# Fitting a minibinder to a uracil DNA glycosylase surface

A surface that mixes charged side chains, exposed backbone and small greasy patches poses an awkward chemical problem. A binder must cover the nonpolar parts while compensating each polar group it takes away from water. The site explored here, on a Rubrobacter protein of the uracil DNA glycosylase superfamily, was such a surface, built largely from loops. All the structures and effects below come from a structural model and are plausible predictions, untested by experiment.

Target sequence, possibly one domain of the protein: MARRSPARSPEADYRARADRELVGISAAVLASGNPPPSGDPLLGIFVLLGQPVGPRPLEALSLSLHAVGIPDAYVTFTATDQLSRELRLIEPHLLLAVGPDAAREIDDLQHPLRLKDFRDAAPGSPFAWKRNTTGLLLPPLHPALDDDTEKRRFWNAFKTLKSLL

Starting minibinder, 86 residues: MKREERLKLIEKLAEEFLKNPKEFIKKLKSAAEKIKDGKKRKKLERYIEFLELIYEKIENPLSDRRYRDALEELAEVIELIEKLFK

Co-folded model of the target and the binder:
């Protein structure tokens, strides 16, 4: 059977279905004490940000994403109990774990199709997490806000995203 | 079994799934209930759950990319299932 465009439903229907699911997810994330998730759920770029979360880390992440050309990546947080639900909705081709707690939560899912755990990946070196999902482990963002060495480590790892486009 | 023969088997099973996914899943669920090894049965039950999610993506894709990826994931899950019965 020949491939075809997304289901015959209009593009607006795809967007509406994703937005409806995000209402429930956003409410649960807020209940966990985090800001709501942000970004385009249809873009396929997923960022899991480790604690602590606040305006400074979020702004720094936003600026970094913009600098490498992905300003609308889906950004969410550890310790919300929503990760499985979010991964099913986003279906990412690019999955970023910011910090060791984020990596641990993804690995704890024990996804049946995973090829490699984040714990076995070198920070800043993209790897095949699943056949169709590239993973990237990034250093924790919070230390990078106030320490030039950590800021350099974060940016060096982060800019490898440019080669992935 | 030769790698080429395994790939052809997986492709055939994926085609059978796509022809009648509800019946394919029903047979797998029946087979899972008959497995006495609890560890093996839990693995099969997890794979069936993912197979159902993959079929939802094939039936209701949000993009051409997600449709193509779901077809590839179908082959991967079927291979995992086939390996449980070897």
């Amino acid at each position: 059977m020949a491939r075809r465009s997304p289901a015959r439903s209009p593009e607006a229907d795809y967007r509406a279905r994703a937005d409806r699911e995000l209402v429930g997810i956003s409410a649960a994330v807020l209940a966990s004490g985090n800001p709501p998730p942000s970004g385009d759920p249809l873009l396929g770029i997923f960022v899991l940000l480790g604690q602590p979360v606040g305006p400074r880390p979020l702004e720094a992440l936003s600026l970094s994403l913009h600098a490498v050309g992905i300003p609308d990546a889906y950004v969410t947080f550890t310790a919300t109990d929503q990760l499985s639900r979010e991964l099913r909705l986003i279906e990412p081709h690019l999955l970023l774990a910011v910090g060791p707690d984020a990596a641990r939560e993804i690995d704890d899912l024990q996804h049946p199709l995973r090829l490699k755990d984040f714990r076995d990946a070198a920070p800043g070196s993209p790897f095949a997490w699943k056949r169709n999902t590239t993973g990237l482990l990034l250093p924790p963002l919070h230390p990078a806000l106030d320490d030039d060495t950590e800021k350099r480590r974060f940016w060096n790892a982060f800019k490898t995203l440019k080669s992935l486009l | 079994m030769k790698r080429e023969e395994r790939l052809k088997l997986i492709e055939k099973l994926a085609e059978e799934f796509l022809k009648n996914p509800k019946e394919f899943i029903k047979k797998l669920k029946s087979a899972a209930e008959k497995i006495k090894d609890g560890k093996k049965r839990k693995k099969l039950e997890r794979y069936i759950e993912f197979l159902e999610l993959i079929y939802e993506k094939i039936e209701n894709p949000l993009s051409d990319r997600r449709y193509r990826d779901a077809l590839e994931e179908l082959a991967e899950v079927i291979e995992l299932i086939e390996k449980l019965f070897k």

The binder met the target through its third and fourth helices and the loop between them. Each design added mutations to the working design, the best one up to that point, and was compared with it.

## The connecting loop and its flanking helices

The first design combined Pro61Ser + Tyr67Glu, and the predicted effect was negative. In the binder's loop, Pro61 had rested against target Pro6, whereas serine only brushed target Tyr14 and Arg17. On helix 4, tyrosine had grazed target Arg3, and glutamate found no lasting partner. Losing the proline's contact and rigidity may have mattered, but either mutation could have been responsible.

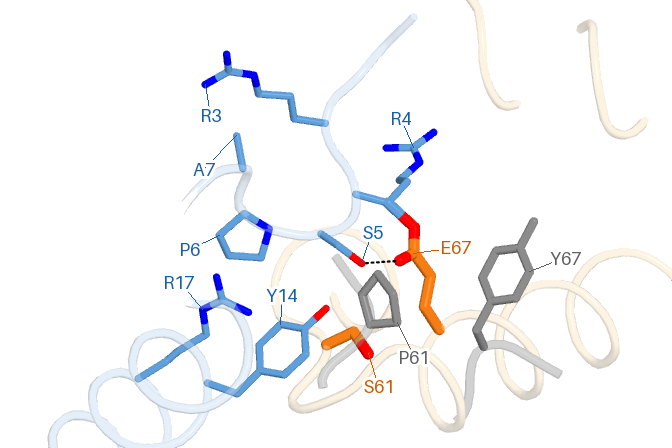
Pro61Ser + Tyr67Glu near target Arg3, Pro6, Tyr14 and Arg17, with old side chains in gray, new ones in orange and target residues in blue. In every panel, a dashed line is a polar contact in that particular model; only those that persist from model to model count as bonds in the text.

Leu53His, on helix 3, had a positive predicted effect and entered the working design. Histidine lay against target Arg88, as leucine had, and binder Lys57 gained a salt bridge to target Glu91. A flat, polar ring may suit an arginine neighbor better than a purely greasy side chain does, although the benefit could also have come through the new bridge.

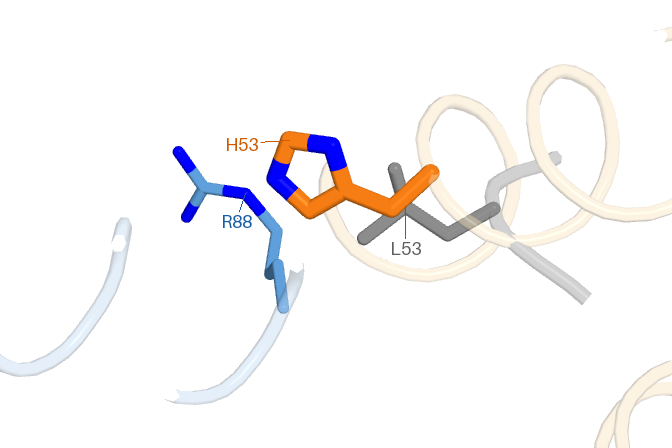
Leu53His beside target Arg88.

For Tyr67Asp, the predicted effect was strongly negative. The tyrosine had no persistent target contact in the working design, yet with aspartate the model could no longer place the binder reliably. The contacts do not explain this. Aspartate is poor at sustaining helices, so the trouble may have been within the binder itself.

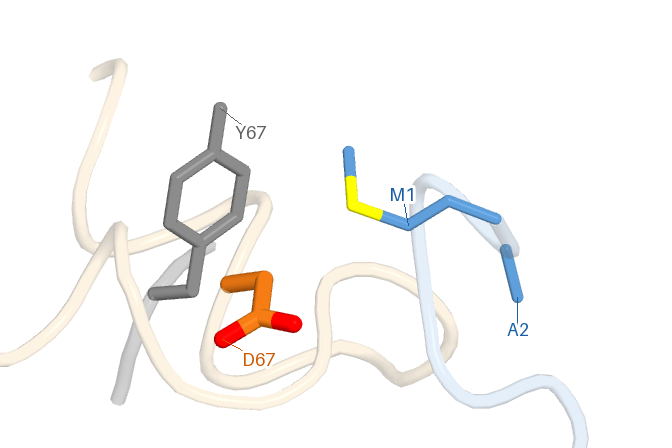
Tyr67Asp with target Met1 and Ala2.

## The polar contacts at target Asn132 and Glu91

Glu72Leu also produced a large negative predicted effect. This helix 4 glutamate had hydrogen-bonded to target Asn132, and the leucine version had no dependable binding arrangement. Leucine cannot hydrogen-bond through its side chain, and it was probably a poor match for the polar surroundings of target Arg131 and Asn132.

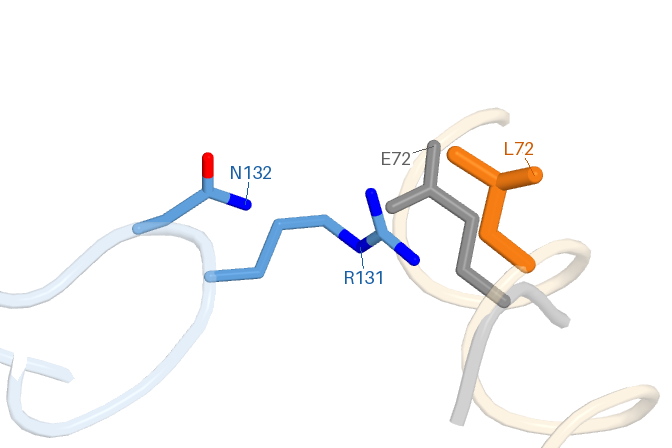
Glu72Leu beside target Arg131 and Asn132.

With Lys57Tyr, the predicted effect was negative. The lysine on helix 3 had both leaned on target Glu91 and formed a salt bridge with it. Tyrosine touched Glu91 and target Arg88 but could not replace the charge pairing, and binder Leu80 lost its contact with target Pro112. A positive charge here seemed to be worth more than an aromatic surface.

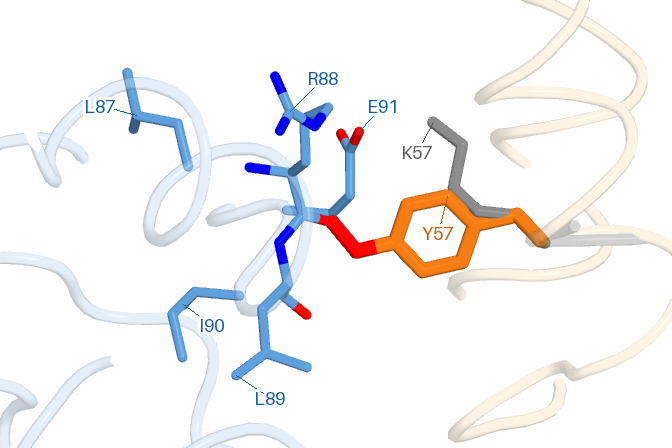
Lys57Tyr beside target Arg88 and Glu91.

Arg66Lys + Tyr67Lys came out neutral in the prediction, so the working design stayed as it was. From helix 4, Arg66 had hydrogen-bonded to the backbone of target Pro41, Leu89 and Ile90. Lysine kept only the Ile90 bond, while still lying against target Glu91, and Lys67 stayed clear of the target. In the binder's loop, Leu62 gained contacts with target Ala18 and Leu89, while Asn60 lost a backbone hydrogen bond to target Arg17. Gains and losses may have offset each other.

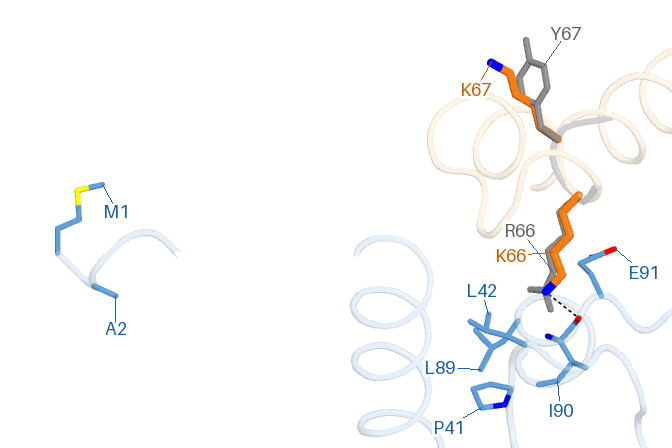
Arg66Lys + Tyr67Lys with target Pro41, Leu42, Leu89, Ile90 and Glu91.

## Around target Leu113, Arg131 and Arg88

The predicted effect of Val77Met was strongly negative. Valine, on helix 4, had sat against target Leu113, but methionine left the binder's placement uncertain. Both residues are hydrophobic, so that property alone was evidently insufficient. A long, flexible chain may have been the wrong shape for this spot.

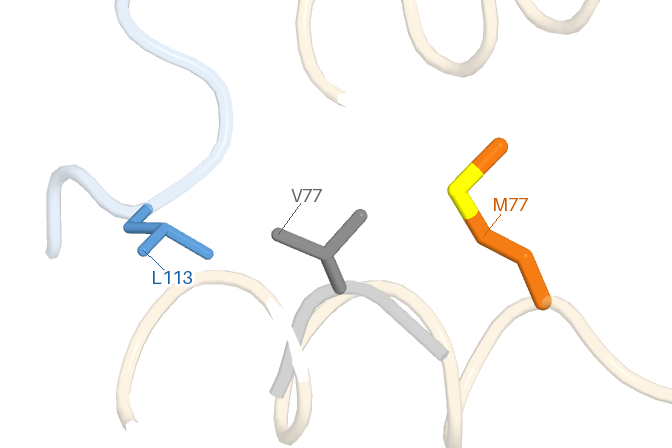
Val77Met near target Leu113, with the variant laid onto the earlier design's pose.

Glu72Gln + Val77Phe had a positive predicted effect, and both mutations were carried forward. Phenylalanine kept the contact with target Leu113 and extended it to Pro112, plausibly because a broad, rigid ring could cover both. Glutamine lay along target Arg131 instead of hydrogen-bonding to Asn132, and binder Arg66 gave up its bond to the target Leu89 backbone. The ring is an attractive explanation for the gain, but neither mutation was tested alone.

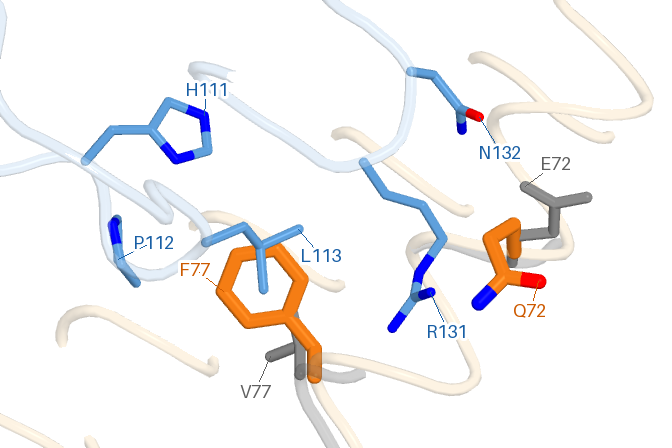
Glu72Gln + Val77Phe beside target Pro112, Leu113, Arg131 and Asn132.

His53Glu gave a sharply negative predicted effect. Histidine had rested on target Arg88, and with glutamate no trustworthy complex emerged. Although an acid might seem the natural partner for arginine, both leucine and histidine had done better here. The position may need a surface to lay against the arginine, or the added charge may have clashed with nearby target Glu91.

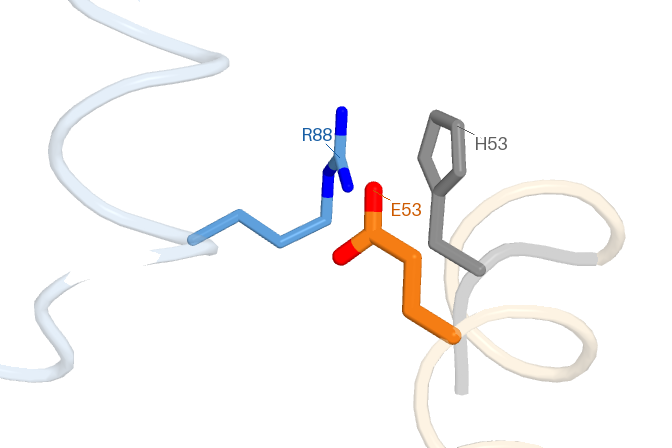
His53Glu beside target Arg88.

For Gln72Lys, the prediction was again strongly negative. Glutamine had run alongside target Arg131, whereas the lysine design did not settle convincingly on the target. Repulsion between the positive charges is a likely cause. Together with the leucine result, this suggested that binder position 72 preferred a polar side chain that was neutral or acidic.

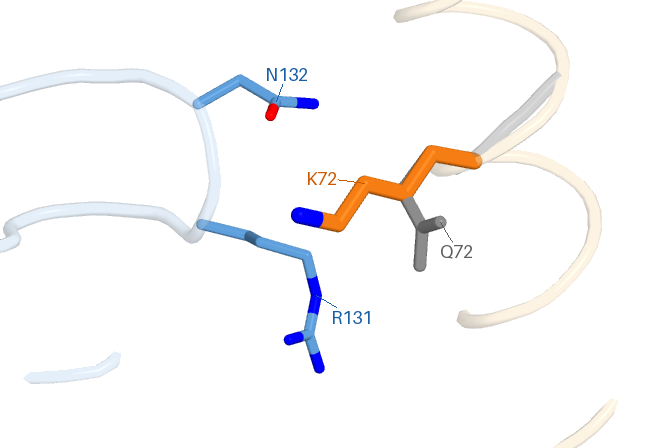
Gln72Lys near target Arg131 and Asn132, superimposed on the earlier design's pose.

## Helix 4 and the neighboring hydrophobic patch

Arg66Asn + Asp69Gln had a large negative predicted effect. Arg66 had been hydrogen-bonding to the backbone of target Pro41, Leu42 and Ile90 while lying against Leu42 and Glu91. The much shorter asparagine only skimmed Glu91. At binder position 69, glutamine still touched target Asn132 but lacked aspartate's hydrogen bond to it. Binder Glu73 also ended up close to target Glu91, bringing like charges together. Lost reach and positive charge at position 66 could explain much of this, though the second mutation may have contributed.

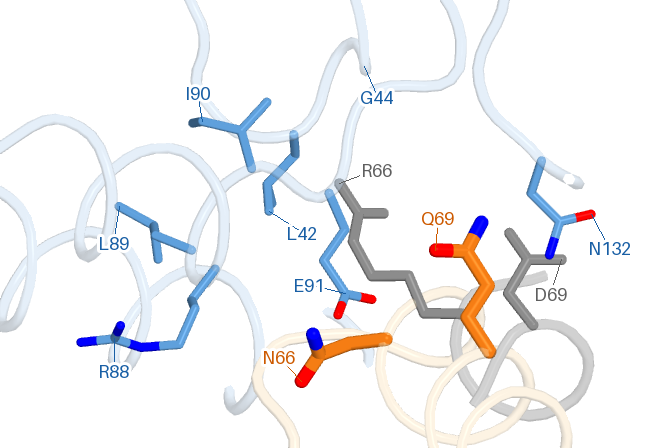
Arg66Asn + Asp69Gln with target Leu42, Ile90, Glu91 and Asn132.

The pair Phe50Ser + Glu73Trp was strongly negative in its predicted effect. On helix 3, Phe50 had covered target His111 and Pro112. On helix 4, Glu73 had touched target Leu113 and formed a salt bridge with Lys130. The model could not dock the double mutant with any certainty. Serine removed a broad contact surface and tryptophan replaced a charge partner with bulk, and either might have been enough.

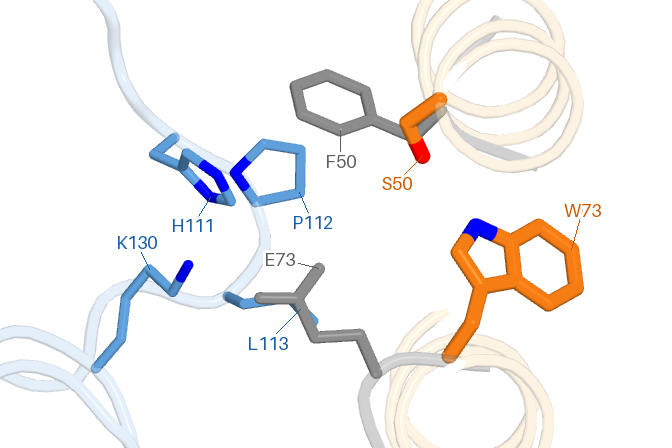
Phe50Ser + Glu73Trp near target His111, Pro112, Leu113 and Lys130, overlaid on the earlier design's pose.

With Phe50Leu + Arg66His, the predicted effect was heavily negative. Leucine touched target Pro112 and Leu113, giving up the ring's contact with His111. Histidine kept the bond to the target Ile90 backbone and the contact with Glu91, but lost Pro41 and Leu42. Binder Glu73 again approached target Glu91. Other contacts disappeared too: binder Arg46 with the target Leu109 backbone, binder Glu76 with target Leu113, and binder Phe77 with target Pro112.

Lysine at position 66 had also managed only the Ile90 bond without an overall penalty. The difference here may therefore have been histidine's shorter reach and weaker charge, the missing ring at position 50, or both.

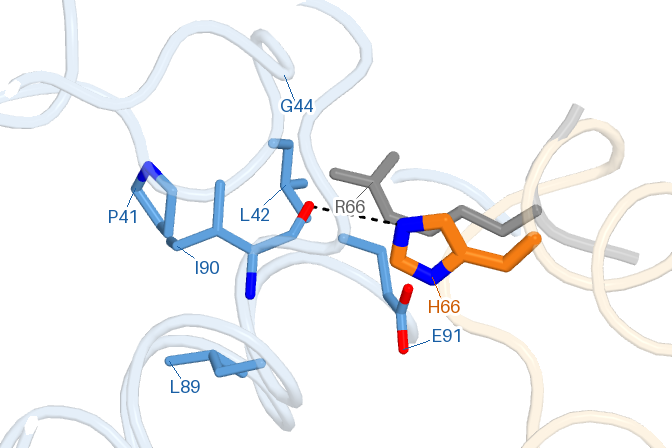
Arg66His with target Pro41, Leu42, Ile90 and Glu91.

Glu73Leu + Phe77Leu brought a large negative predicted effect. The glutamate had paired with target Lys130 and touched Leu113, while the phenylalanine had spanned target Pro112 and Leu113. With leucines in both places, the binder had no well-defined position. Their greasy surfaces apparently could not make up for the lost charge and ring, though the two costs cannot be separated.

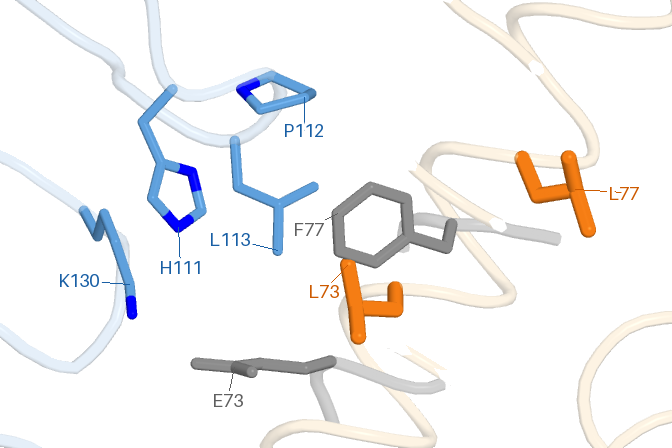
Glu73Leu + Phe77Leu near target Pro112, Leu113 and Lys130, shown on the earlier design's pose.

Glu73Asp left the prediction essentially unchanged and was not kept. Aspartate preserved both the salt bridge to target Lys130 and the contact with Leu113. Elsewhere, binder Leu62 lost touch with target Arg17, and binder Arg66 and Asp69 lost hydrogen bonds to the target Pro41 backbone and Asn132, respectively. At position 73, the negative charge appeared to matter more than the exact length.

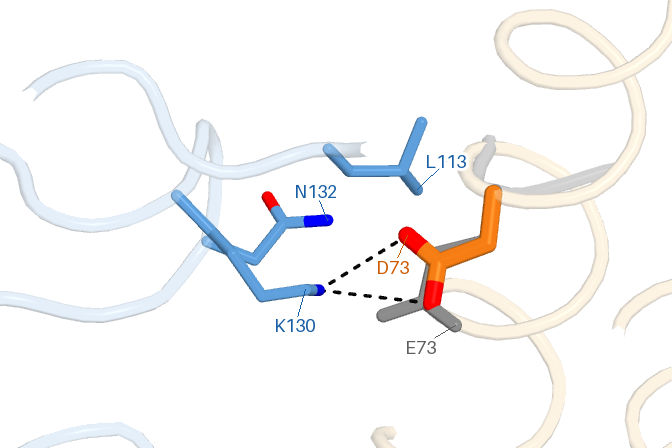
Glu73Asp beside target Leu113, Lys130 and Asn132.

## Contacts along helix 3, the loop and helix 4

The predicted effect of Phe50Tyr + Lys57Arg was positive, and the pair joined the working design. Tyrosine kept an aromatic ring against target His111 and Pro112. Arginine retained lysine's interactions with target Glu91, and added a salt bridge to target Glu21 and a hydrogen bond to the Arg88 backbone. Its broad guanidinium group can serve several partners at once, which may explain the gain, although a contribution from tyrosine cannot be excluded. The improvement came despite binder Arg66 and Asp69 losing their hydrogen bonds to target Pro41 and Asn132, respectively.

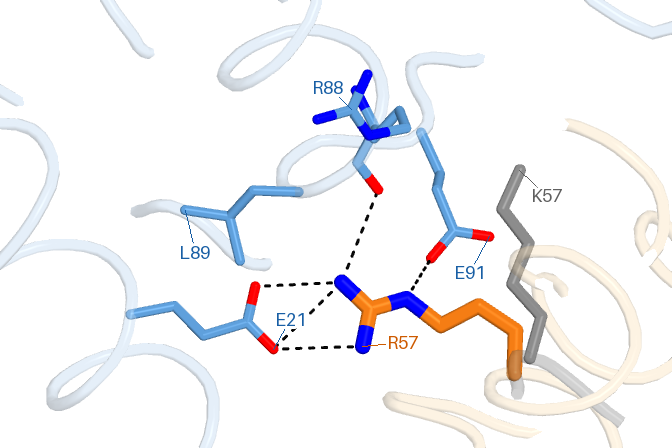
Lys57Arg with target Glu21, Arg88 and Glu91.

Asn60Lys + Glu76Asp had a strongly negative predicted effect. In the loop, asparagine had only glanced off target Arg17, while Lys60 made a backbone hydrogen bond to it. On helix 4, aspartate formed a salt bridge with target Arg131 but lost glutamate's close fit against that residue and Leu113. Binder Arg57 lost its links to target Glu21 and the Arg88 backbone, and binder Arg46 slipped away from target Pro112. The new polar bonds seemingly did not repay these wider losses, which cannot be assigned to either mutation alone.

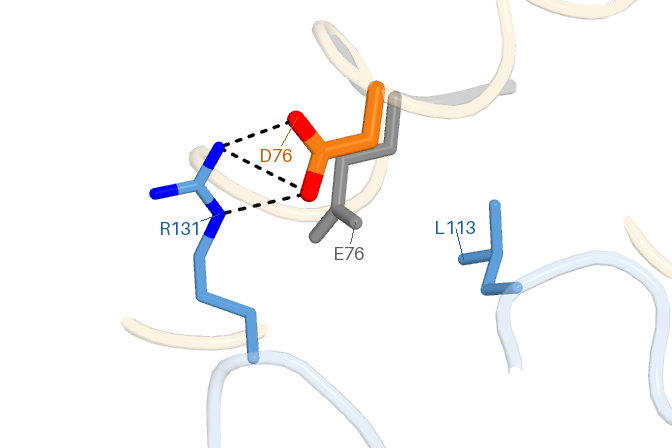
Glu76Asp beside target Leu113 and Arg131.

## The resulting complex

The best design overall carried Phe50Tyr + Leu53His + Lys57Arg + Glu72Gln + Val77Phe. It was predicted to be far better than the starting binder, and its interface was modelled with confidence.

Final sequence: MKREERLKLIEKLAEEFLKNPKEFIKKLKSAAEKIKDGKKRKKLERYIEYLEHIYERIENPLSDRRYRDALQELAEFIELIEKLFK

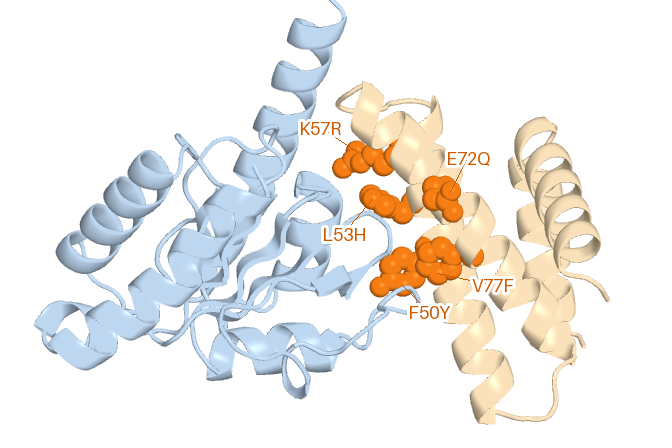
The whole final complex, with the target in pale blue, the binder in pale orange and side chains that differ from the start as orange spheres.

## What this target wants from a binder

The predictions favor aromatic rings at binder positions 50 and 77, covering target His111, Pro112 and Leu113, though those rings were changed or introduced only alongside other mutations. Binder Arg46, Tyr47, Glu76 and Leu80 surrounded the same patch, with Arg46 also bonding to the backbone of target Leu109 and Gln110.

Around target Glu91, they favor long, positively charged side chains: arginine at binder position 57, and arginine or possibly lysine at 66. Binder Arg65 added a bond to the Glu91 backbone. Histidine was the best choice tried at position 53, against target Arg88. Along helix 4, the preference was for glutamate or aspartate at 73 to meet target Lys130, and glutamine or glutamate at 72 beside target Arg131 and Asn132.

The predictions argue against acids at binder positions 53 and 67, tyrosine at 57, leucine or lysine at 72, and methionine at 77. With less certainty, because the mutations came in pairs, they also discourage shortening positions 66 or 76, removing the rings at 50 or 77, and replacing the acid at 73 with a hydrophobic residue.